# Editing an antibody Fv against a DUF1488 protein

The target was a DUF1488 domain-containing protein from Gammaproteobacteria. Its binding site spanned helices, strands and loops, and mixed charged side chains with hydrophobic ones.

Target sequence: MEFEDAASWDDKFSGVKFAAKAAGKRYIFAVSRSALIDFFQTADTKEQAFLNFEENRSRFERLATRRVVEEKLPHDDGPIVITYLICIEYQL

Starting Fv: VH: QVQLVQSGAEVKKPGSSVKVSCKASGGSSNLRYSHWVRQAPGQGLEWMGEIDLTSGDTDYNQRFKGRVTITADESTSTAYMELSSLRSEDTAVYYCARTYGPRRTGTITIWGQGTLVTVSS VL: DIVMTQTPLSLSVTPGQPASISCRSSQSLEDSYNSIYLHWYLQKPGQSPQLLIYEGPSRLSGVPDRFSGSGSGTDFTLKISRVEAEDVGVYYCMQTYQSPETFGQGTKLEIK

Predicted starting complex, target first:
Amino acid sequence: MEFEDAASWDDKFSGVKFAAKAAGKRYIFAVSRSALIDFFQTADTKEQAFLNFEENRSRFERLATRRVVEEKLPHDDGPIVITYLICIEYQL
Amino acid sequence: QVQLVQSGAEVKKPGSSVKVSCKASGGSSNLRYSHWVRQAPGQGLEWMGEIDLTSGDTDYNQRFKGRVTITADESTSTAYMELSSLRSEDTAVYYCARTYGPRRTGTITIWGQGTLVTVSS
Amino acid sequence: DIVMTQTPLSLSVTPGQPASISCRSSQSLEDSYNSIYLHWYLQKPGQSPQLLIYEGPSRLSGVPDRFSGSGSGTDFTLKISRVEAEDVGVYYCMQTYQSPETFGQGTKLEIK
Repeated sequence: MEFEDAASWDDKFSGVKFAAKAAGKRYIFAVSRSALIDFFQTADTKEQAFLNFEENRSRFERLATRRVVEEKLPHDDGPIVITYLICIEYQL
Repeated sequence: QVQLVQSGAEVKKPGSSVKVSCKASGGSSNLRYSHWVRQAPGQGLEWMGEIDLTSGDTDYNQRFKGRVTITADESTSTAYMELSSLRSEDTAVYYCARTYGPRRTGTITIWGQGTLVTVSS
Repeated sequence: DIVMTQTPLSLSVTPGQPASISCRSSQSLEDSYNSIYLHWYLQKPGQSPQLLIYEGPSRLSGVPDRFSGSGSGTDFTLKISRVEAEDVGVYYCMQTYQSPETFGQGTKLEIK
């Protein structure tokens, strides 16, 4: 997968969205606030959650790739959500 | 993969107590809260209480009127639920369950196999 | 205590047809961060409950994509797009927003 450089906070979702392309298809991923805060055990703020994503971006990108491949997830069924439980299951 | 293994079925007389054990195996460092949930024959699920395995703090469903005590032994990765002053209405399957993560409001994800407790005279 | 009300309490479905289960709570299960403290479990005959859908619409890994959760506030829905024989059992919603944690009464799904 080729990940786009941009990542942004989504207030409605309360988490970080990022995207990738593979085989001409675009996948949108969303990391929940609780995944970012609870997994890294940091202060519960938007700023810290985004920093946790940025400092660990490659780990989230590898996890996202694994989810799509192993679960055969579609690109067009809304954002692929990465929750705290997903982080545990995929050993982020 | 974590598994929760509970102690075996018990037959008890009214007025006695029962203590059910629940041992976690397979690496459980992320499992913070141990819960107990019961199910009377043909009935729904009823939350009995929880223990924070890190602090030992407990929280109980008031419907049991102080008859429930939940404890844990960290050295054996085992949680216990004791129900005292048993009545025939306490005949049920008792489940232990665990939550991943640091939050009390987290998702119960792993369940034990259940322990049938029968209370009869 | 937060009361969780499921409808219907029993559902008989022809294989391949959709099924829908409603769960209503006596107060909102959302916090100020829009996190949802509503979860769905399936208890197959003779088995322990198993997690299907959690924190609102999130599907546990390994759960078939014919299962979906939706809703917000006090009104939540579990949908099965095409019911299969292995889906038989009792479905429960559960809230973890406030102690004591409470379940809905259960919805028994049968194949007709």

All structures and binding effects here were computed, not measured, and may be mistaken. Numbering runs sequentially along each chain.

At the start, the heavy chain met target Asp38, Asp44, Tyr84, Leu85 and Ile88, while the light chain reached target Arg33, Glu71, Thr83, Leu85 and Glu89.

## Light-chain Ser58 to Phe

After light-chain Ser58 was changed to Phe, the binder was predicted to hold the target far more tightly than the starting design did. This CDR-L2 serine had only grazed target Thr83, whereas phenylalanine packed against target Phe13, Val81 and Thr83. The ring probably buried nonpolar surface beyond serine's reach. This mutant became the running best.

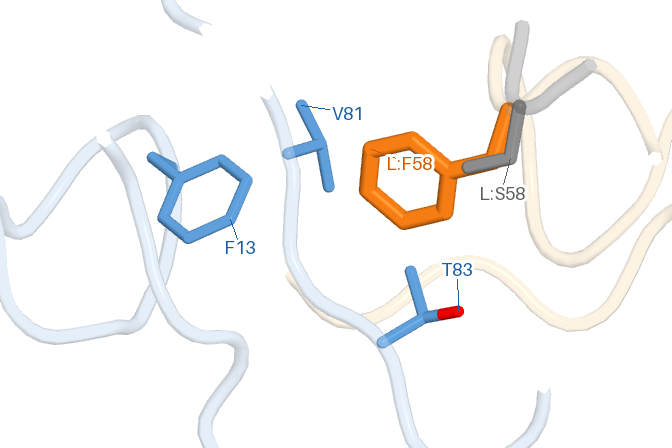
Light-chain Ser58 to Phe beside target Phe13, Val81 and Thr83, with the old side chain gray, the new one orange and target residues blue. Here and below, any dashes link polar atoms that lie close in one sampled model; the description keeps to bonds found in a majority of the models.

## Heavy-chain Arg103 to Val and Thr109 to Lys

With heavy-chain Arg103 to Val and Thr109 to Lys, the modelled interaction lost much of its strength against the running best. In CDR-H3, Arg103 had formed salt bridges with target Asp38 and Asp44, and Thr109 had brushed target Leu85. The mutant could not be placed reliably. Valine cannot form salt bridges, a plausible cause, but this pair did not separate the edits. Neither was kept.

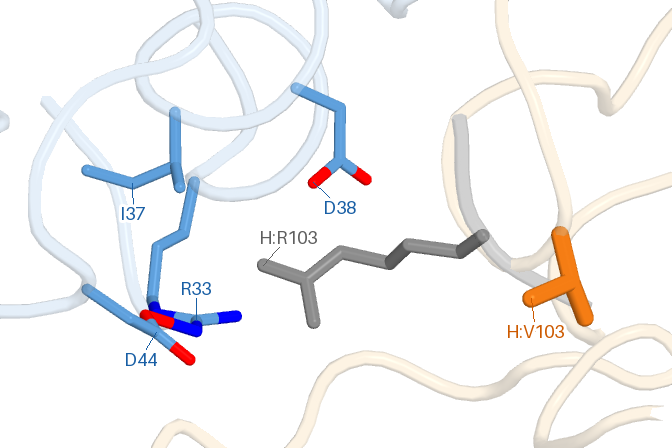
Heavy-chain Arg103 to Val, with target Arg33, Ile37, Asp38 and Asp44.

## Heavy-chain Thr107 to Pro and light-chain Ser32 to Asp

In the mutant combining heavy-chain Thr107 to Pro with light-chain Ser32 to Asp, the predicted interaction was preserved. Proline skimmed target Leu85 as threonine had, and light-chain position 32 made no lasting contact either way. Heavy-chain Thr109 settled against target Leu85 without evident benefit, and the running best stood.

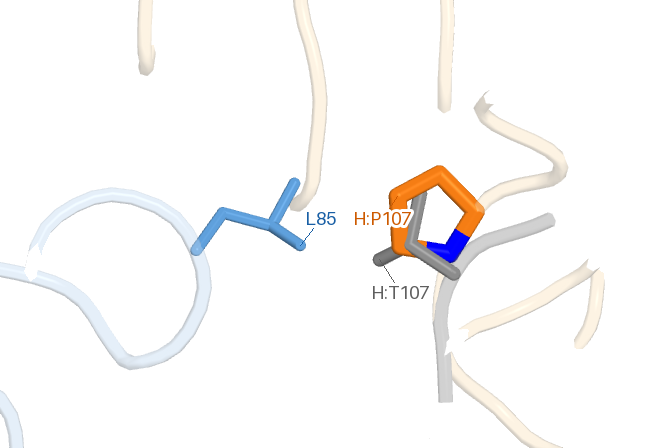
Heavy-chain Thr107 to Pro, with target Leu85.

## Heavy-chain Asn30 to Leu

The binder was changed by heavy-chain Asn30 to Leu, with no net effect on computed binding. Both side chains rested on target Ile88 from CDR-H1, so greater hydrophobicity alone seemed to offer little here. The edit was left behind.

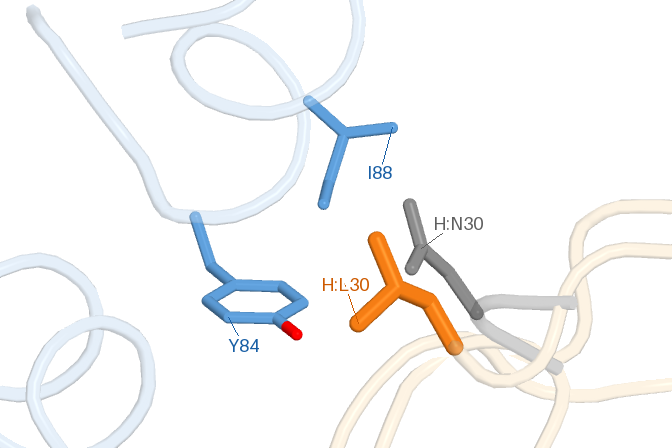
Heavy-chain Asn30 to Leu, with target Tyr84 and Ile88.

## Light-chain Asn34 to Arg

In predicted binding, light-chain Asn34 to Arg was a step backward from the running best. The CDR-L1 asparagine had hydrogen-bonded to the backbone of target Asp11, while arginine made only glancing contact with target Asp11 and Lys12. The short amide probably suited the distance to that backbone better, and it stayed.

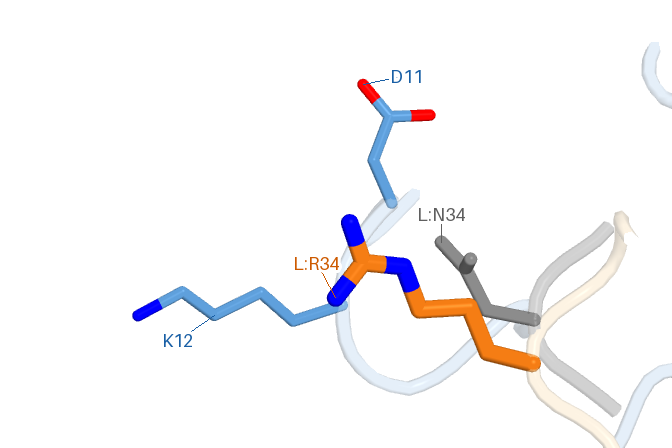
Light-chain Asn34 to Arg, with target Asp11 and Lys12.

## Light-chain Glu55 to Thr

The light-chain Glu55 to Thr mutant showed far poorer predicted binding. Glutamate, in CDR-L2, had lightly touched target Ser34, and threonine found no stable partner. So small a change in contacts did not explain so large a loss. Glutamate was retained.

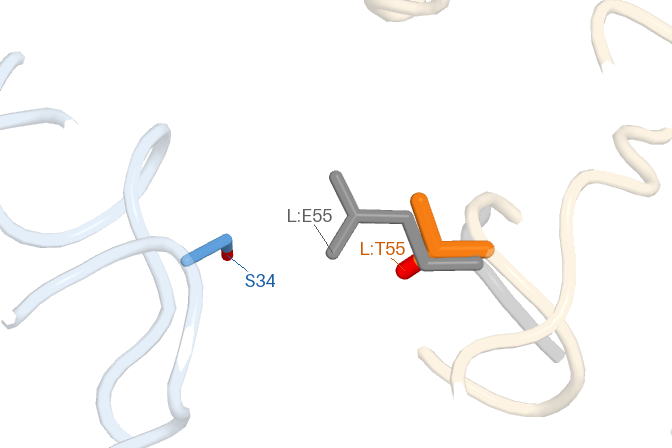
Light-chain Glu55 to Thr, with target Ser34.

## Heavy-chain Asn30 to Arg and light-chain Tyr37 to Phe

After heavy-chain Asn30 to Arg and light-chain Tyr37 to Phe, the binder was expected to hold on more tightly than the running best. Arginine kept the contact with target Ile88, lay against target Phe39 and hydrogen-bonded to its backbone. The CDR-L1 tyrosine had grazed target Arg33, whereas phenylalanine made no persistent contact. Arginine's long stem and polar tip offered a likely explanation, though neither edit was tested alone. Both were carried forward.

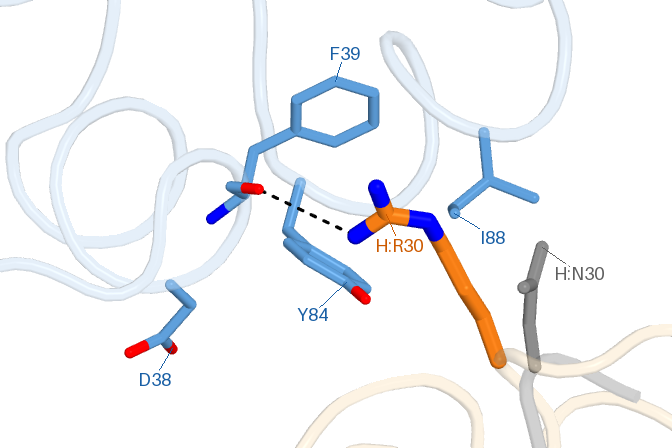
Heavy-chain Asn30 to Arg, with target Asp38, Phe39, Tyr84 and Ile88.

## Heavy-chain Arg103 to Val

With heavy-chain Arg103 to Val alone, the computed interaction lost a great deal of strength against the running best. No dependable bound arrangement emerged, and the edit was dropped. Valine was thus sufficient for a large loss without the earlier lysine edit. Arginine's pairing with target Asp38 and Asp44 apparently outweighed any repulsion from nearby target Arg33.

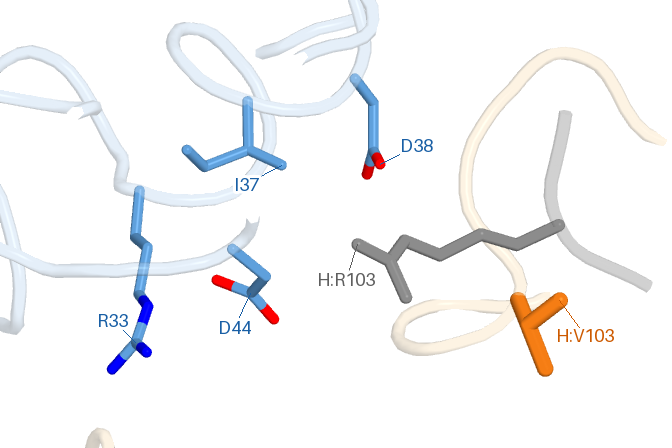
Heavy-chain Arg103 to Val, with target Arg33, Ile37, Asp38 and Asp44.

## Light-chain Tyr33 to Asp

In the light-chain Tyr33 to Asp mutant, the modelled interaction was weakened. The CDR-L1 tyrosine had leaned on target Arg33 and used its own backbone to hydrogen-bond with target Ser14. Aspartate sustained neither contact. Heavy-chain Arg103 no longer sat close to the like charge of target Arg33, but any relief was insufficient. A broad ring probably suited that target arginine better than a short acid did. Tyrosine stayed.

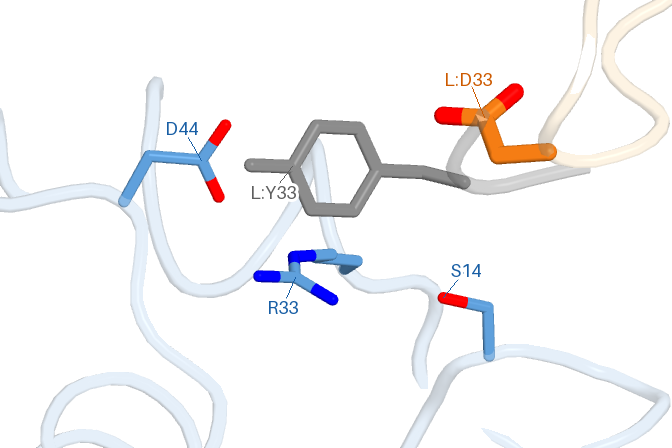
Light-chain Tyr33 to Asp, with target Ser14, Arg33 and Asp44.

## Heavy-chain Gly101 to Ala and light-chain Tyr54 to Leu

The binder was changed by heavy-chain Gly101 to Ala and light-chain Tyr54 to Leu. What followed was severe impairment of predicted binding. The CDR-H3 glycine had brushed target Tyr84, while the framework tyrosine had hydrogen-bonded to target Thr83 and covered both it and target Leu85. The mutant's placement was uncertain. Losing the ring and hydroxyl could have mattered, as could the added methyl in the loop. Neither edit was kept.

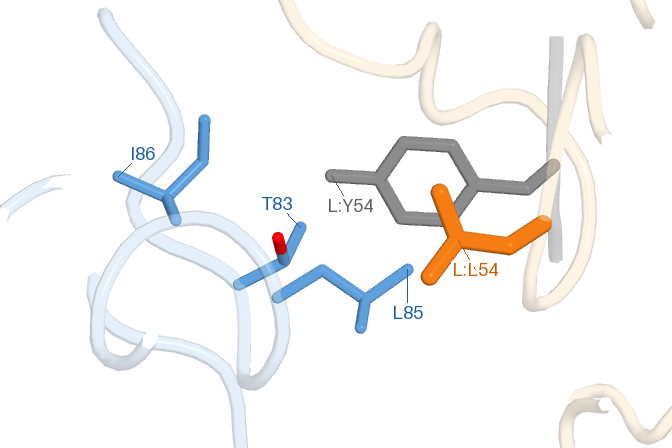
Light-chain Tyr54 to Leu, with target Thr83, Leu85 and Ile86.

## Heavy-chain Arg30 to Lys and light-chain Tyr33 to Asp

For computed binding, heavy-chain Arg30 to Lys with light-chain Tyr33 to Asp was a long step backward. Lysine still met target Ile88 but lost the packing and hydrogen bond at target Phe39. Aspartate this time formed a salt bridge with target Arg33, though it also approached the like charge of target Asp44. The loss exceeded that from aspartate alone, suggesting that positive charge was not all heavy-chain Arg30 supplied. The running best stood.

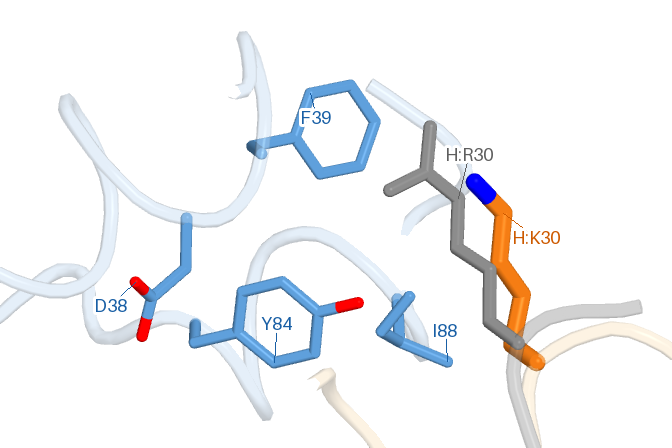
Heavy-chain Arg30 to Lys, with target Asp38, Phe39, Tyr84 and Ile88.

## Heavy-chain Arg30 to Glu and Gly101 to Ser

The mutant with heavy-chain Arg30 to Glu and Gly101 to Ser showed essentially unchanged predicted binding. Glutamate gave up target Phe39 and scarcely reached target Ile88, but serine hydrogen-bonded to target Asp38 and packed against target Tyr84. Further hydrogen bonds joined the backbone of heavy-chain Tyr100 to target Tyr84, light-chain Asn34 to the backbone of target Asp11, and light-chain Glu55 to target Ser34. Gains may have offset losses. The pair was not adopted.

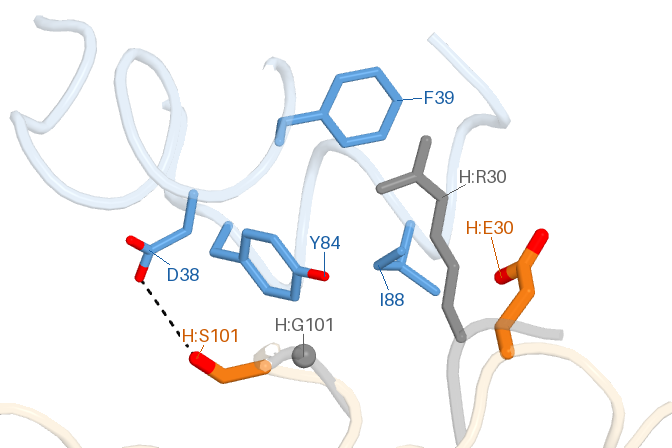
Heavy-chain Arg30 to Glu and Gly101 to Ser, with target Asp38, Phe39, Tyr84 and Ile88.

## Heavy-chain Pro102 to Tyr and light-chain Tyr33 to Glu

After heavy-chain Pro102 to Tyr and light-chain Tyr33 to Glu, the binder was predicted to hold on far more loosely than the running best. The new CDR-H3 tyrosine kept proline's contact with target Asp38 but exchanged target Tyr84 for Gln41. Glutamate maintained the contacts with target Ser14 and Arg33, and light-chain Asn34 and Glu55 gained hydrogen bonds. These contacts explained the loss poorly; proline's rigidity or the light-chain ring may have been missed. Both edits were dropped.

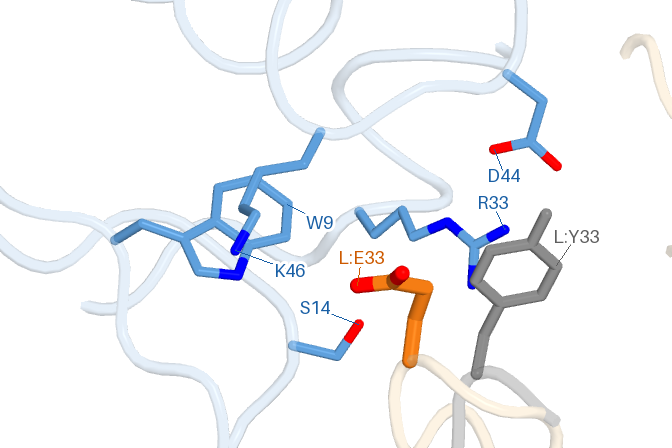
Light-chain Tyr33 to Glu, with target Trp9, Ser14, Arg33, Asp44 and Lys46.

## Heavy-chain Arg103 to Thr and Thr109 to Ile

With heavy-chain Arg103 to Thr and Thr109 to Ile, the modelled interaction fell far below the running best in strength. Threonine hydrogen-bonded to target Asp38, isoleucine sat more closely against target Leu85, and light-chain Asn34 bonded to the backbone of target Asp11. The salt bridges were gone, however, and neutral contacts probably could not replace them. The pair was set aside.

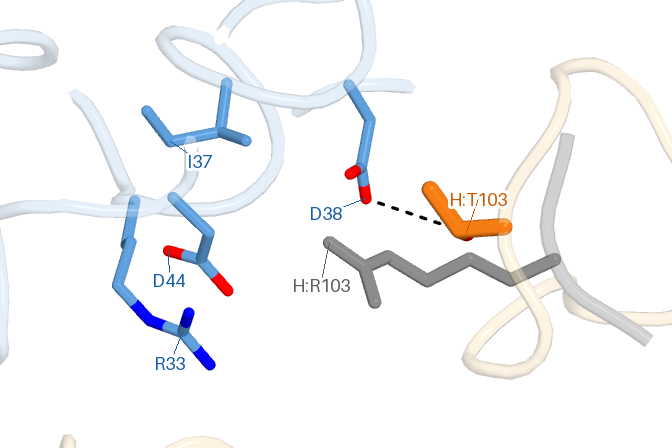
Heavy-chain Arg103 to Thr, with target Arg33, Ile37, Asp38 and Asp44.

## Heavy-chain Arg103 to Leu and light-chain Tyr33 to Arg

In the mutant with heavy-chain Arg103 to Leu and light-chain Tyr33 to Arg, the predicted interaction was greatly weakened. No trustworthy complex was obtained. Leucine could not pair with target Asp38 or Asp44, and the new light-chain arginine may have repelled target Arg33, where tyrosine had rested. Neither edit went forward.

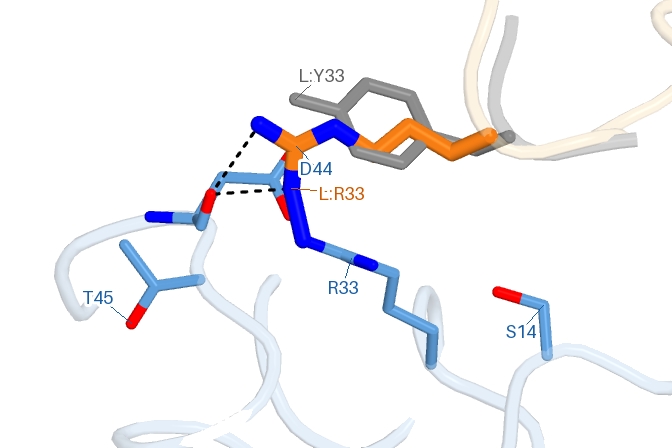
Light-chain Tyr33 to Arg, with target Ser14, Arg33, Asp44 and Thr45.

## Heavy-chain Arg103 to Leu and light-chain Tyr33 to Leu

The binder received heavy-chain Arg103 to Leu and light-chain Tyr33 to Leu, and computed binding was severely impaired. Its position on the target was again unresolved. A neutral residue at light-chain position 33 brought no rescue, consistent with the missing heavy-chain arginine being a shared problem, although both mutants also lacked the tyrosine. The running best remained.

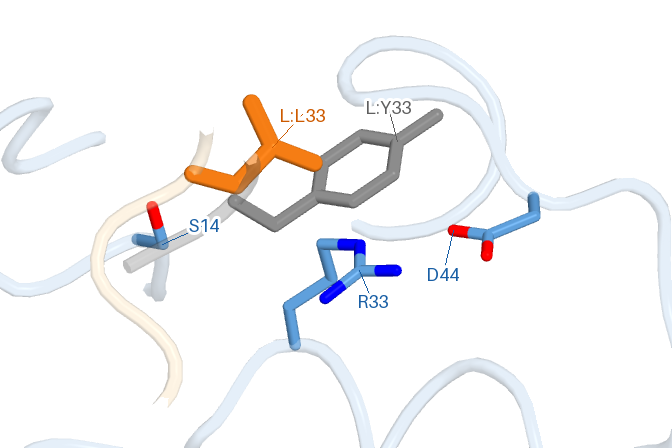
Light-chain Tyr33 to Leu, laid onto the earlier design's pose, with target Ser14, Arg33 and Asp44.

## Light-chain Leu60 to Phe and Ser61 to Gly

In predicted binding, light-chain Leu60 to Phe with Ser61 to Gly was an improvement over the running best. In CDR-L2, leucine had lacked a steady partner, whereas phenylalanine lay against target Glu89. Serine's hydrogen bond to that glutamate gave way to one from the glycine backbone. The ring may have added buried surface while glycine let the loop adjust, but their contributions were not separated. Both edits were kept.

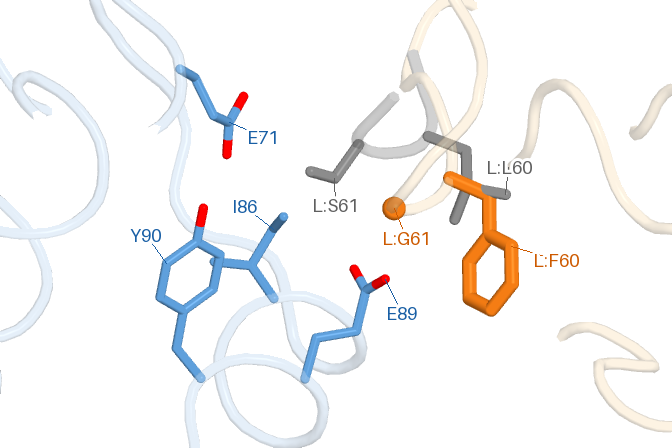
Light-chain Leu60 to Phe and Ser61 to Gly, with target Glu71, Ile86, Glu89 and Tyr90.

## The overall best design

The best design carried heavy-chain Asn30 to Arg together with light-chain Tyr37 to Phe, Ser58 to Phe, Leu60 to Phe and Ser61 to Gly. It was predicted to bind far better than the start, and its interface was modelled with confidence.

Final Fv: VH: QVQLVQSGAEVKKPGSSVKVSCKASGGSSRLRYSHWVRQAPGQGLEWMGEIDLTSGDTDYNQRFKGRVTITADESTSTAYMELSSLRSEDTAVYYCARTYGPRRTGTITIWGQGTLVTVSS VL: DIVMTQTPLSLSVTPGQPASISCRSSQSLEDSYNSIFLHWYLQKPGQSPQLLIYEGPFRFGGVPDRFSGSGSGTDFTLKISRVEAEDVGVYYCMQTYQSPETFGQGTKLEIK

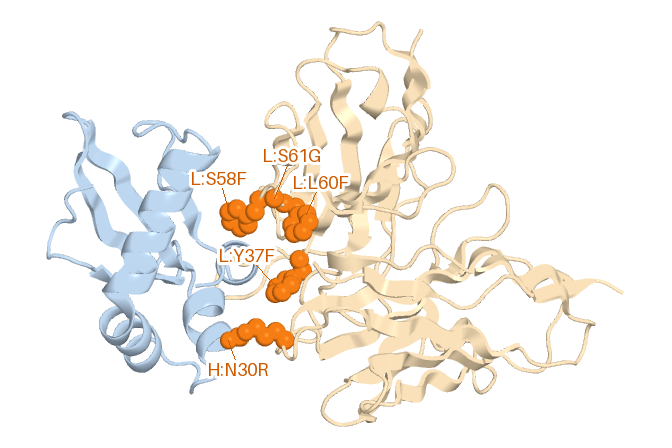
The whole final complex, with the target pale blue, the binder pale orange and side chains that differ from the start as orange spheres.

## What this target wants from a binder

The predictions favored arginine at heavy-chain position 103, facing target Asp38 and Asp44, alongside extensive aromatic packing. Heavy-chain Tyr100 covered target Leu85 and Ile88, light-chain Tyr54 met target Thr83 and Leu85, and light-chain Tyr33 rested on target Arg33. The clearest gain came from phenylalanine at light-chain position 58, against target Val81 and Thr83.

Within paired edits, they also favored heavy-chain Arg30 reaching target Phe39, and light-chain Phe60 and Gly61 at target Glu89. Heavy-chain position 30 allowed some latitude, since glutamate was tolerated there when heavy-chain Ser101 accompanied it.

The predictions argued against making heavy-chain position 103 neutral, trading light-chain Tyr33 for a charged residue, lengthening light-chain Asn34 to arginine, or changing light-chain Glu55 to threonine despite its sparse contacts. Heavy-chain Pro102 and light-chain Tyr54 also seemed best left in place, though that evidence came only from paired edits.